# Designing a nanobody against a cyanobacterial short-chain dehydrogenase/reductase

The starting design is a nanobody (VHH) modelled against a short-chain dehydrogenase/reductase (SDR) sequence from Cyanophyceae, possibly just one domain of the protein. All structures and outcomes here are computed, and none has been checked by experiment.

Target: MNNKVAVVVGATWGIGAAVARKLAQTGTKLVLVARNSTQLQTLAKELETTEVLPVSTDITDPQQVDSLIQKTSDYLGQIDILINAAGAGILKQWNKMEINIQPESHLFF

Starting nanobody: EVQLVESGGGVVQPGGSLRLSCVASRIDISDTIMAWYRQTPGNQRDWLATIYTDGDANYADSVKGRFTVSRDNAKNTVYLQMNSLRPEDTALYYCRDYWEGYWGQGTLVTVSS

Co-folded model of the target and the binder:
């Protein structure tokens, strides 16, 4: 069975962090996205036993979103789940991620 | 270009120990997250451990309590101390840098009687 890869945007805030913690418990590989790299590493260290990739990104900047997509693809190969806990995103820049997204009604967006 | 060279692999009996090294060049490991993986034939590489820039580390359940990752920034080297080795630990072991994602050539660990 292929390992699942989830991207969690807004990962260092309440709902985003809670979703990341629950996904980590299932053995899902995580990409944690927020602007503050120190807060991201703190959360990543808390998420024991699963592979976690903290990526500092300002999602309002299309070039940074492109870099996030490229880094995720290069490091983990695919995106199975996208959780946007940061509010409105730049949907057109996320097309590659959306191709691999499964319908998930896990938690909050 | 970034180069990662793993060493320290070998043949060991069950219950034994090995210490693997990963020497990096053209990247300053003090500024990046590093990780260890292993691979058996016909399978994908399995994540084992991640070491963060401050020296804290996370481990996969399969190795937690038996393996310890550490870094020596002055030598630009990451280590994997492997204790209580089991036959299922037999694999090719790789380190990887977080930022550019380069792999080394791997070092073979064989655990057998």
């Amino acid at each position: 069975m292929n390992n699942k890869v989830a991207v969690v945007v807004g990962a260092t805030w309440g709902i985003g962090a809670a979703v990341a913690r629950k996904l980590a418990q299932t053995g899902t590989k995580l990409v944690l996205v927020a602007r503050n790299s120190t807060q991201l590493q703190t959360l990543a260290k808390e998420l024991e036993t699963t592979e976690v990739l903290p990526v500092s990104t300002d999602i309002t900047d299309p070039q940074q979103v492109d870099s996030l997509i490229q880094k995720t693809s290069d490091y983990l190969g695919q995106i199975d789940i996208l959780i946007n806990a940061a509010g409105a995103g730049i949907l057109k820049q996320w097309n590659k991620m959306e191709i691999n997204i499964q319908p998930e009604s896990h938690l909050f967006f | 270009e970034v180069q990662l060279v793993e060493s320290g692999g070998g043949v060991v009996q069950p219950g034994g120990s090995l210490r693997l090294s990963c020497v990096a060049s053209r990247i300053d490991i003090s500024d990046t997250i590093m990780a260890w993986y292993r691979q058996t034939p016909g399978n994908q590489r399995d994540w084992l451990a991640t070491i963060y820039t401050d020296g804290d580390a996370n481990y996969a359940d399969s190795v937690k309590g038996r393996f310890t990752v550490s870094r020596d920034n002055a030598k630009n080297t990451v280590y994997l101390q492997m204790n209580s080795l089991r036959p299922e630990d037999t694999a090719l072991y790789y380190c990887r840098d977080y930022w550019e994602g380069y792999w080394g050539q791997g070092t073979l660990v064989t655990v057998s009687s």

Numbering is sequential along each chain and follows no antibody scheme. The nanobody's CDR2 lies against the target helix carrying Gln41, Ala44 and Lys45, while its framework meets the following loop, Glu48 to Glu51. CDR3 reaches the target's Leu53 and Pro54 on a strand, and Lys71 and Tyr75 on another helix. Each trial makes substitutions in the current lead, the best design so far.

## Trial 1: I29V+Y52W+Y98L+G101D

Q: Is this variant predicted to bind more tightly than the starting design?

A: No, less tightly, and it has no reliable pose. In the start, Tyr52 rests on target Ala44 and Lys45, and Tyr98 on target Leu53, Pro54 and Lys71. Changing both may disturb two footholds, though no single substitution can be blamed.

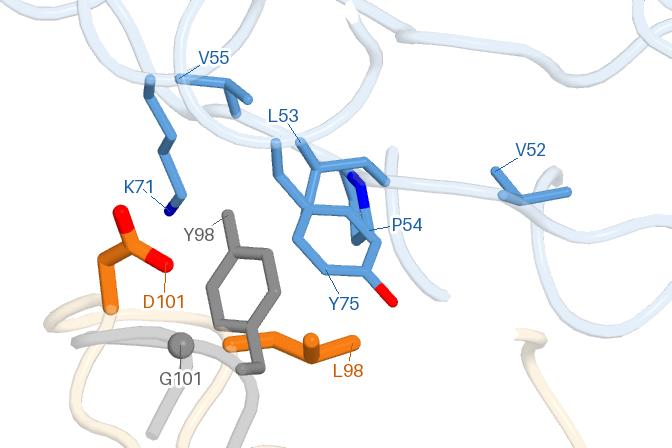
Y98L and G101D near target Leu53, Pro54, Lys71 and Tyr75, with old side chains gray, new ones orange and target residues blue. Throughout, dashed lines are the polar contacts of just the one model drawn; the description keeps to bonds found in a majority of the models.

## Trial 2: W99Q

Q: Suppose the budget covers only variants that improve binding. Does W99Q qualify?

A: It qualifies; predicted binding goes up, making this the current lead. Trp99 in CDR3 lay against target Lys71, which Gln99 only grazes. Tyr98 trades its hydrogen bond to target Pro54 for one to Tyr75, and Ile33 and Thr53 gain contacts with target Gln41. The benefit may come from this resettling.

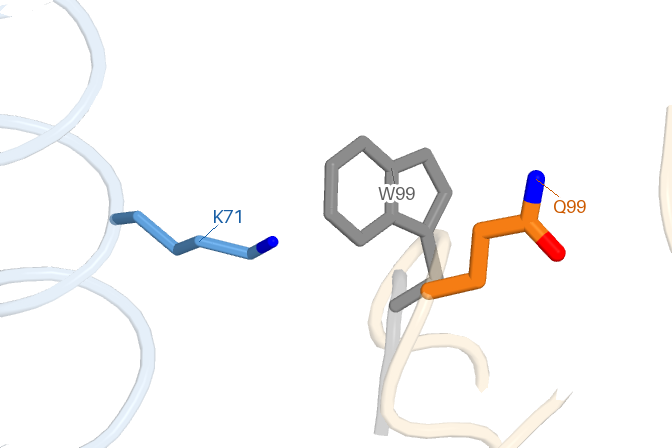
W99Q beside target Lys71.

## Trial 3: I33W+Y52W+D56E+N58H

Q: How does this set change affinity for the target?

A: It is predicted to lower it sharply. In CDR2, Glu56 loses the salt bridge Asp56 made to target Lys45, and His58 keeps only one of Asn58's two backbone partners. Thr53 also loses its hydrogen bonds to target Gln41. The loop's polar fit probably suffers from these larger side chains.

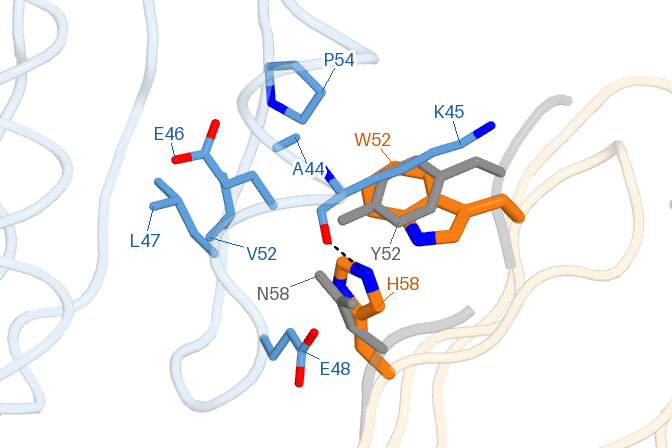
N58H and Y52W near target Ala44, Lys45, Glu48 and Pro54.

## Trial 4: Y52D+T53I+R96V+Y98L

Q: What verdict would you give this combination?

A: Very unfavourable; predicted binding plunges, and no clear pose emerges. Isoleucine lacks the hydroxyl that Thr53 offers target Gln41, and Asp52 removes a ring from the helix. Arg96 and Tyr98, both touching target Tyr75, shrink too. Any of these could contribute.

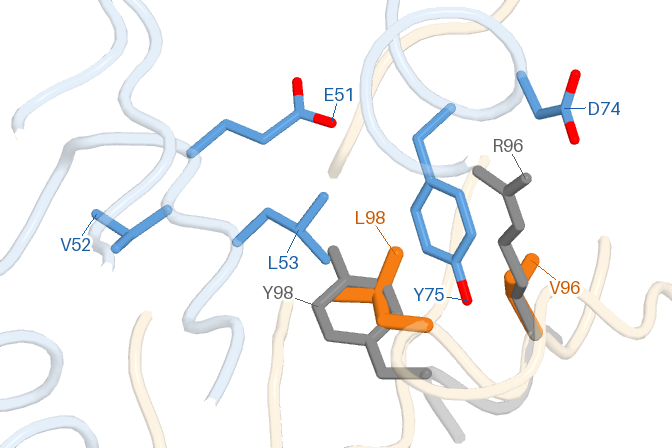
Y98L and R96V, overlaid on the earlier pose, near target Leu53, Asp74 and Tyr75.

## Trial 5: Y52F+D54Y+Y98K+G101N

Q: Is this variant expected to bind more tightly than the current lead?

A: No, much less tightly, and its placement is uncertain. D54Y removes an acid paired with target Lys45, while Y98K puts a charge where a ring met target Leu53. Both are plausible causes.

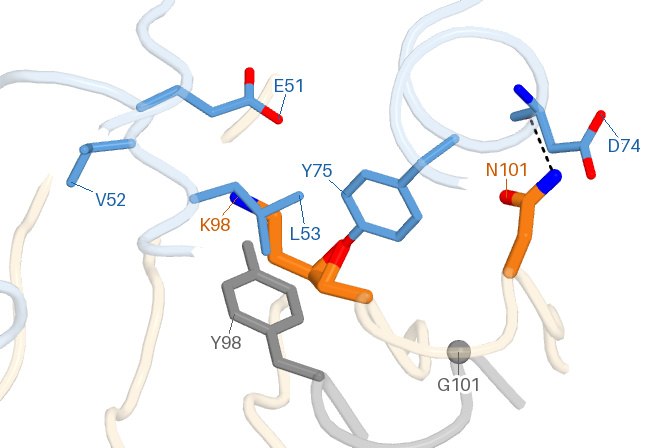
Y98K and G101N near target Leu53, Asp74 and Tyr75.

## Trial 6: Y52W+Y98L+Q99N+G101D

Q: Does this set earn a place in the budget?

A: It doesn't; predicted binding is about flat. Trp52 keeps its helix contacts and reaches target Pro54, which Ile33 lets go. Leu98 holds target Leu53 but leaves Tyr75, which Asp101 now engages. Gains and losses seem to cancel.

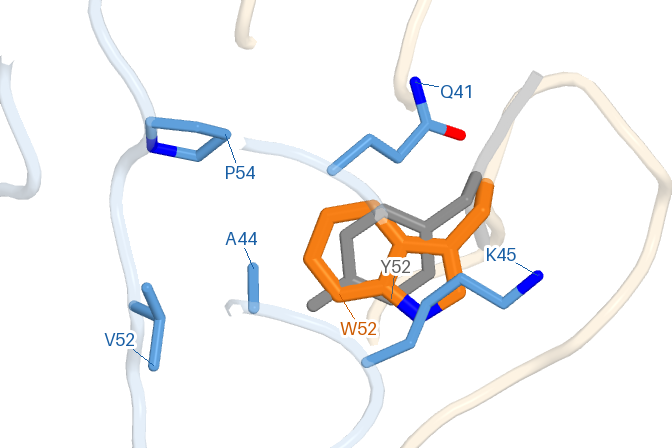
Y52W beside target Gln41, Ala44, Lys45 and Pro54.

## Trial 7: I29V+T32S+Y52F+Y98L

Q: What do these substitutions do to affinity?

A: They are predicted to raise it, and all four carry forward. Phe52 covers target Gln41, Ala44 and Lys45 as tyrosine did, suggesting the hydroxyl is dispensable. Leu98 keeps target Leu53, and framework Tyr37 replaces Tyr98 and Gly101 in hydrogen bonding to target Tyr75. CDR1 positions 29 and 32 make no lasting contact. The contacts leave the gain unexplained.

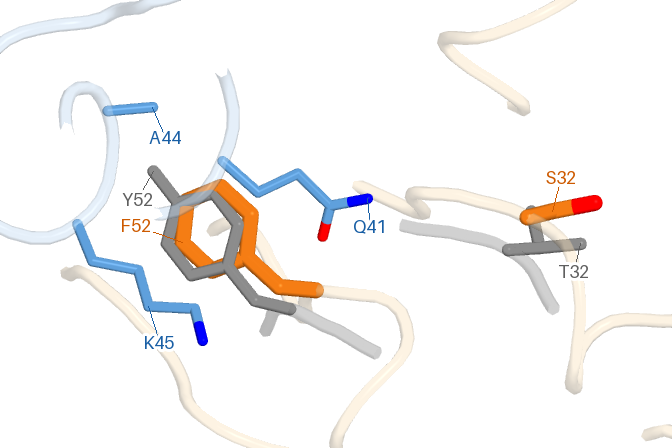
Y52F and T32S, with target Gln41, Ala44 and Lys45.

## Trial 8: F52L

Q: What is your verdict on F52L?

A: Strongly unfavourable; predicted binding drops, with no dependable pose. Leucine is still hydrophobic, but lacks the broad, flat face that Phe52 lays across target Gln41, Ala44 and Lys45. This position appears to need an aromatic ring.

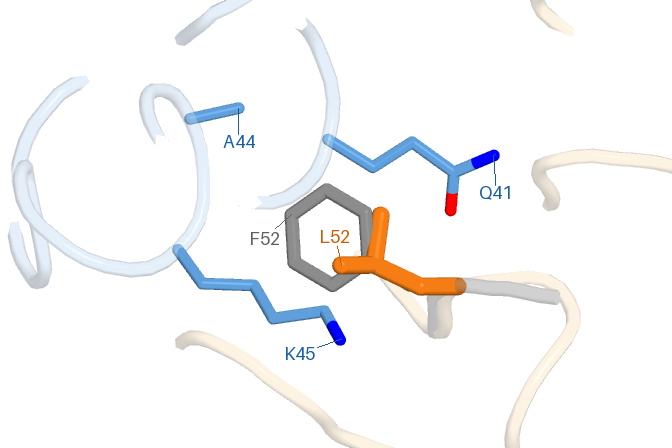
F52L, overlaid on the earlier pose, beside target Gln41, Ala44 and Lys45.

## Trial 9: I33L+L98M+Q99W+G101N

Q: Does this variant bind more tightly than the current lead in the model?

A: Yes, more tightly, and it takes over. Met98 spans target Leu53 and Tyr75, and Asn101 bonds to the backbone of target Asp74. Leu33 keeps target Pro54 but leaves Gln41. Tryptophan returns at 99 in a new role, touching target Gln41 and bonding to Pro54's backbone. Its value may depend on its neighbours, though the credit here is shared.

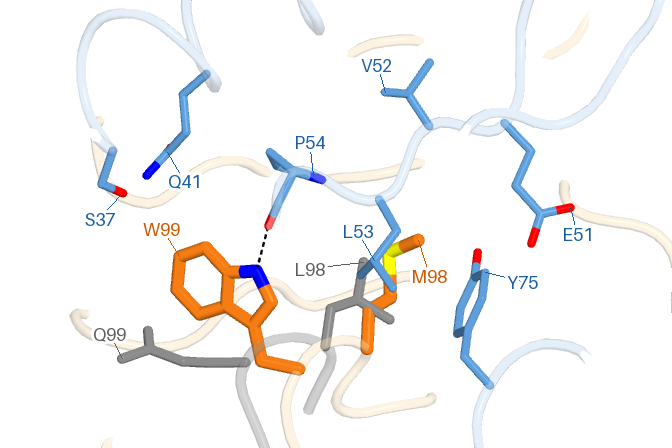
L98M and Q99W near target Gln41, Leu53, Pro54 and Tyr75.

## Trial 10: R96K

Q: On the same budget, does R96K qualify?

A: It qualifies; predicted binding rises, giving a new current lead. Arg96 leaned on target Tyr75, whereas Lys96 forms a salt bridge with target Asp74. Trp103 also bonds to that aspartate, and Asn101 shifts to target Ser73. This network apparently outweighs the contacts lost with Tyr75.

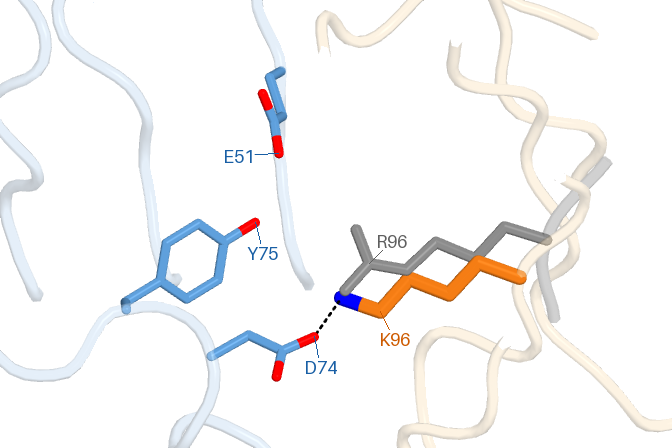
R96K near target Glu51, Asp74 and Tyr75.

## Trial 11: N58G

Q: How does N58G change affinity?

A: It is expected to lower it greatly, and the pose becomes unreliable. Asn58 hydrogen bonds to the backbone of target Ala44 and Lys45, near the helix's end. Glycine has no side chain to do this and may also loosen CDR2.

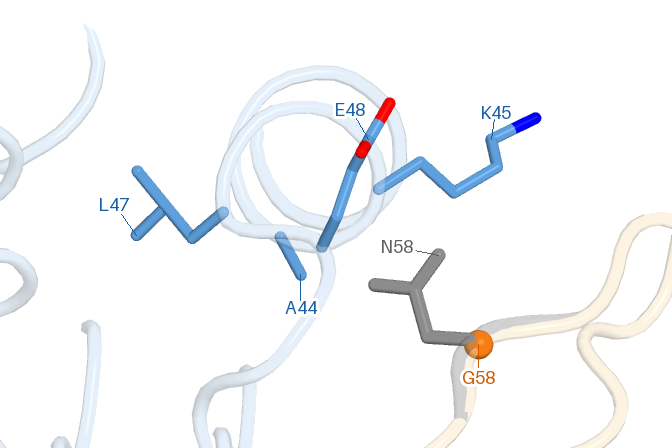
N58G, overlaid on the earlier pose, near target Ala44, Lys45 and Glu48.

## Trial 12: N58F

Q: What verdict does N58F deserve?

A: Very unfavourable; predicted binding collapses, without a convincing pose. Phenylalanine offers bulk but cannot hydrogen bond to the target backbone. Together with the glycine result, this suggests that Asn58's compact amide is what counts.

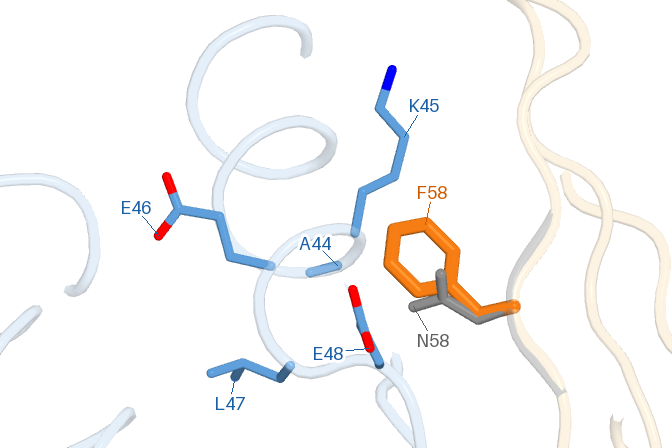
N58F, overlaid on the earlier pose, near target Ala44, Lys45 and Glu48.

## Trial 13: Y59L

Q: Is Y59L predicted to bind more tightly than the current lead?

A: No, about as tightly, so Tyr59 stays. It only brushes target Glu48 and Thr49, and leucine just brushes Glu48. New CDR3 contacts with target Gln70 and Lys71 bring no evident benefit.

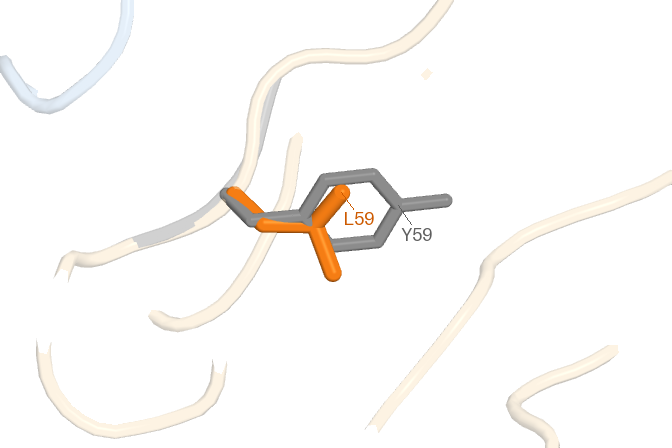
Y59L, with no target residue close enough to draw.

## Trial 14: L33I+T53I+N58E+K96S

Q: Would this set make the budget?

A: It wouldn't; predicted binding falls steeply, and no pose is trustworthy. The binder gives up Thr53's hydroxyl at target Gln41, Asn58's amide and Lys96's salt bridge to target Asp74. Glu58 may also repel target Glu48. These effects cannot be separated.

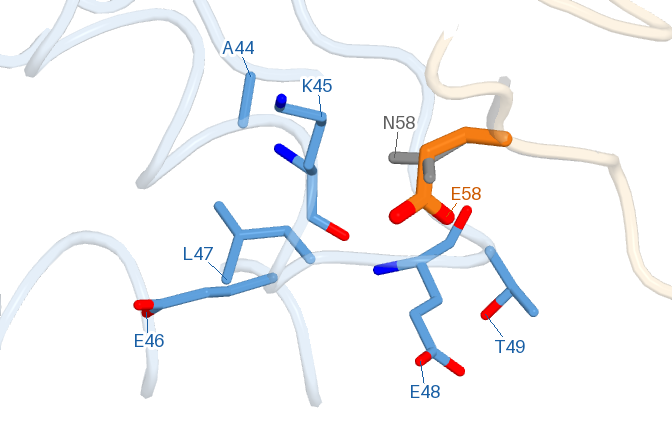
N58E, overlaid on the earlier pose, near target Ala44, Lys45 and Glu48.

## Trial 15: L33I+F52Y+W99D+N101D

Q: How does affinity respond to this combination?

A: It is predicted to fall a long way. Tyr52 keeps the helix contacts, but Asp99 loses tryptophan's hold on target Gln41 and Pro54. Asp101 sits beside target Asp74, and both Lys96 and Trp103 lose their bonds to that residue. Repulsion may contribute, since Asp101 was tolerated in trial 6, where it met target Tyr75.

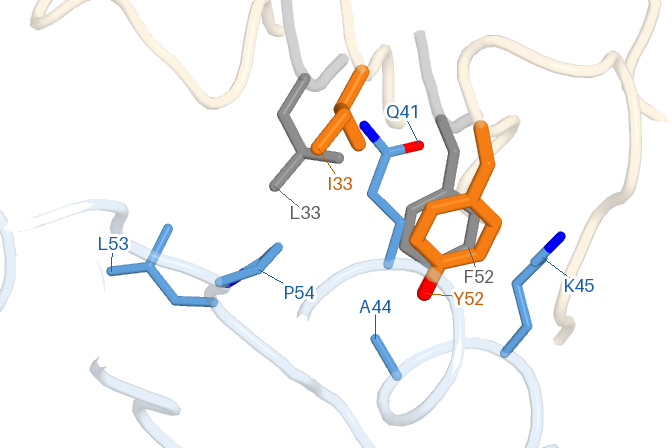
F52Y and L33I near target Gln41, Ala44, Lys45 and Pro54.

## Trial 16: Y59F

Q: What is the verdict on Y59F?

A: Neutral; predicted binding is about level, and the current lead stands. Phe59 skims target Glu48 and Thr49 as tyrosine did, consistent with a peripheral position.

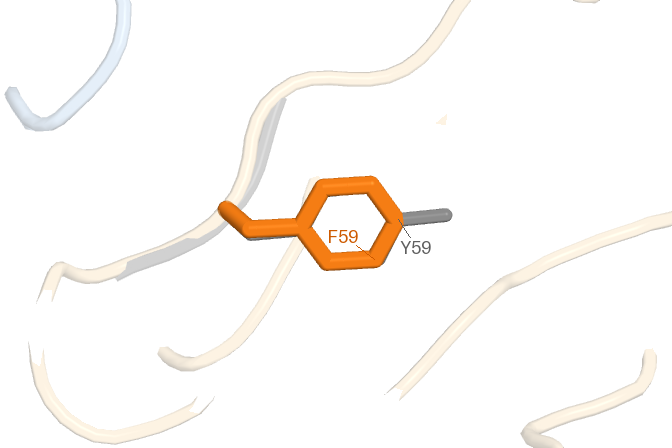
Y59F, with no target residue near enough to show.

## Trial 17: D54N+D56R+Y59F+N101D

Q: Is this variant expected to outbind the current lead?

A: No, it falls far short, with no settled pose. Y59F alone was neutral, so suspicion falls on the charges. Both acids paired with target Lys45 disappear, Arg56 may repel that lysine, and Asp101 may again oppose target Asp74.

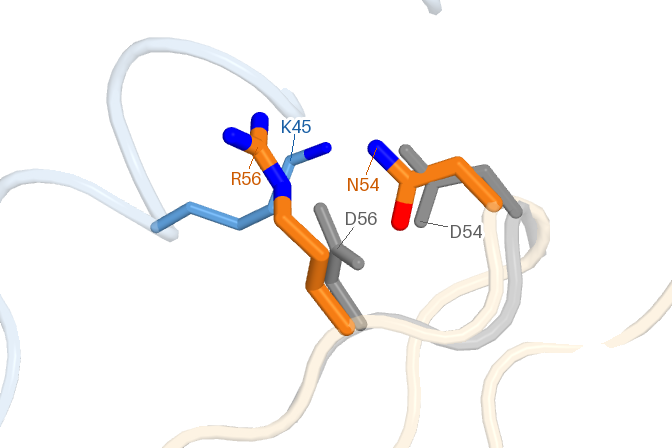
D56R and D54N, overlaid on the earlier pose, beside target Lys45.

## What this target wants

The best design comes from trial 10. It has a confidently modelled interface and is predicted to bind far better than the start, from which it differs by I29V+T32S+I33L+Y52F+R96K+Y98M+G101N.

Final nanobody: EVQLVESGGGVVQPGGSLRLSCVASRIDVSDSLMAWYRQTPGNQRDWLATIFTDGDANYADSVKGRFTVSRDNAKNTVYLQMNSLRPEDTALYYCKDMWENYWGQGTLVTVSS

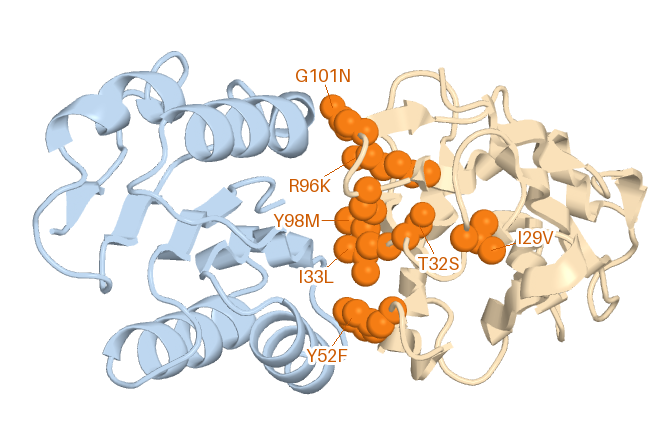
The final complex, with the target pale blue, the binder pale orange and side chains that differ from the start as orange spheres.

The predictions favor a CDR2 closely fitted to the target's Gln41 to Lys45 helix. Single substitutions support an aromatic ring at binder position 52 and asparagine at 58. Combined ones suggest keeping Thr53 for target Gln41, and Asp54 and Asp56 for target Lys45. The framework's Tyr37, Trp47 and Lys64 hold the adjoining target loop, though none was varied.

Elsewhere, the models favor Lys96 against target Asp74, supported by a neutral polar Asn101, and hydrophobic side chains at 33 and 98 over target Pro54 and Leu53. Tryptophan at 99 suits some surroundings better than others, and position 59 offers little.

The predictions argue against losing the ring at 52 or the amide at 58. More tentatively, they discourage removing the acids around target Lys45 or placing an acid beside target Asp74.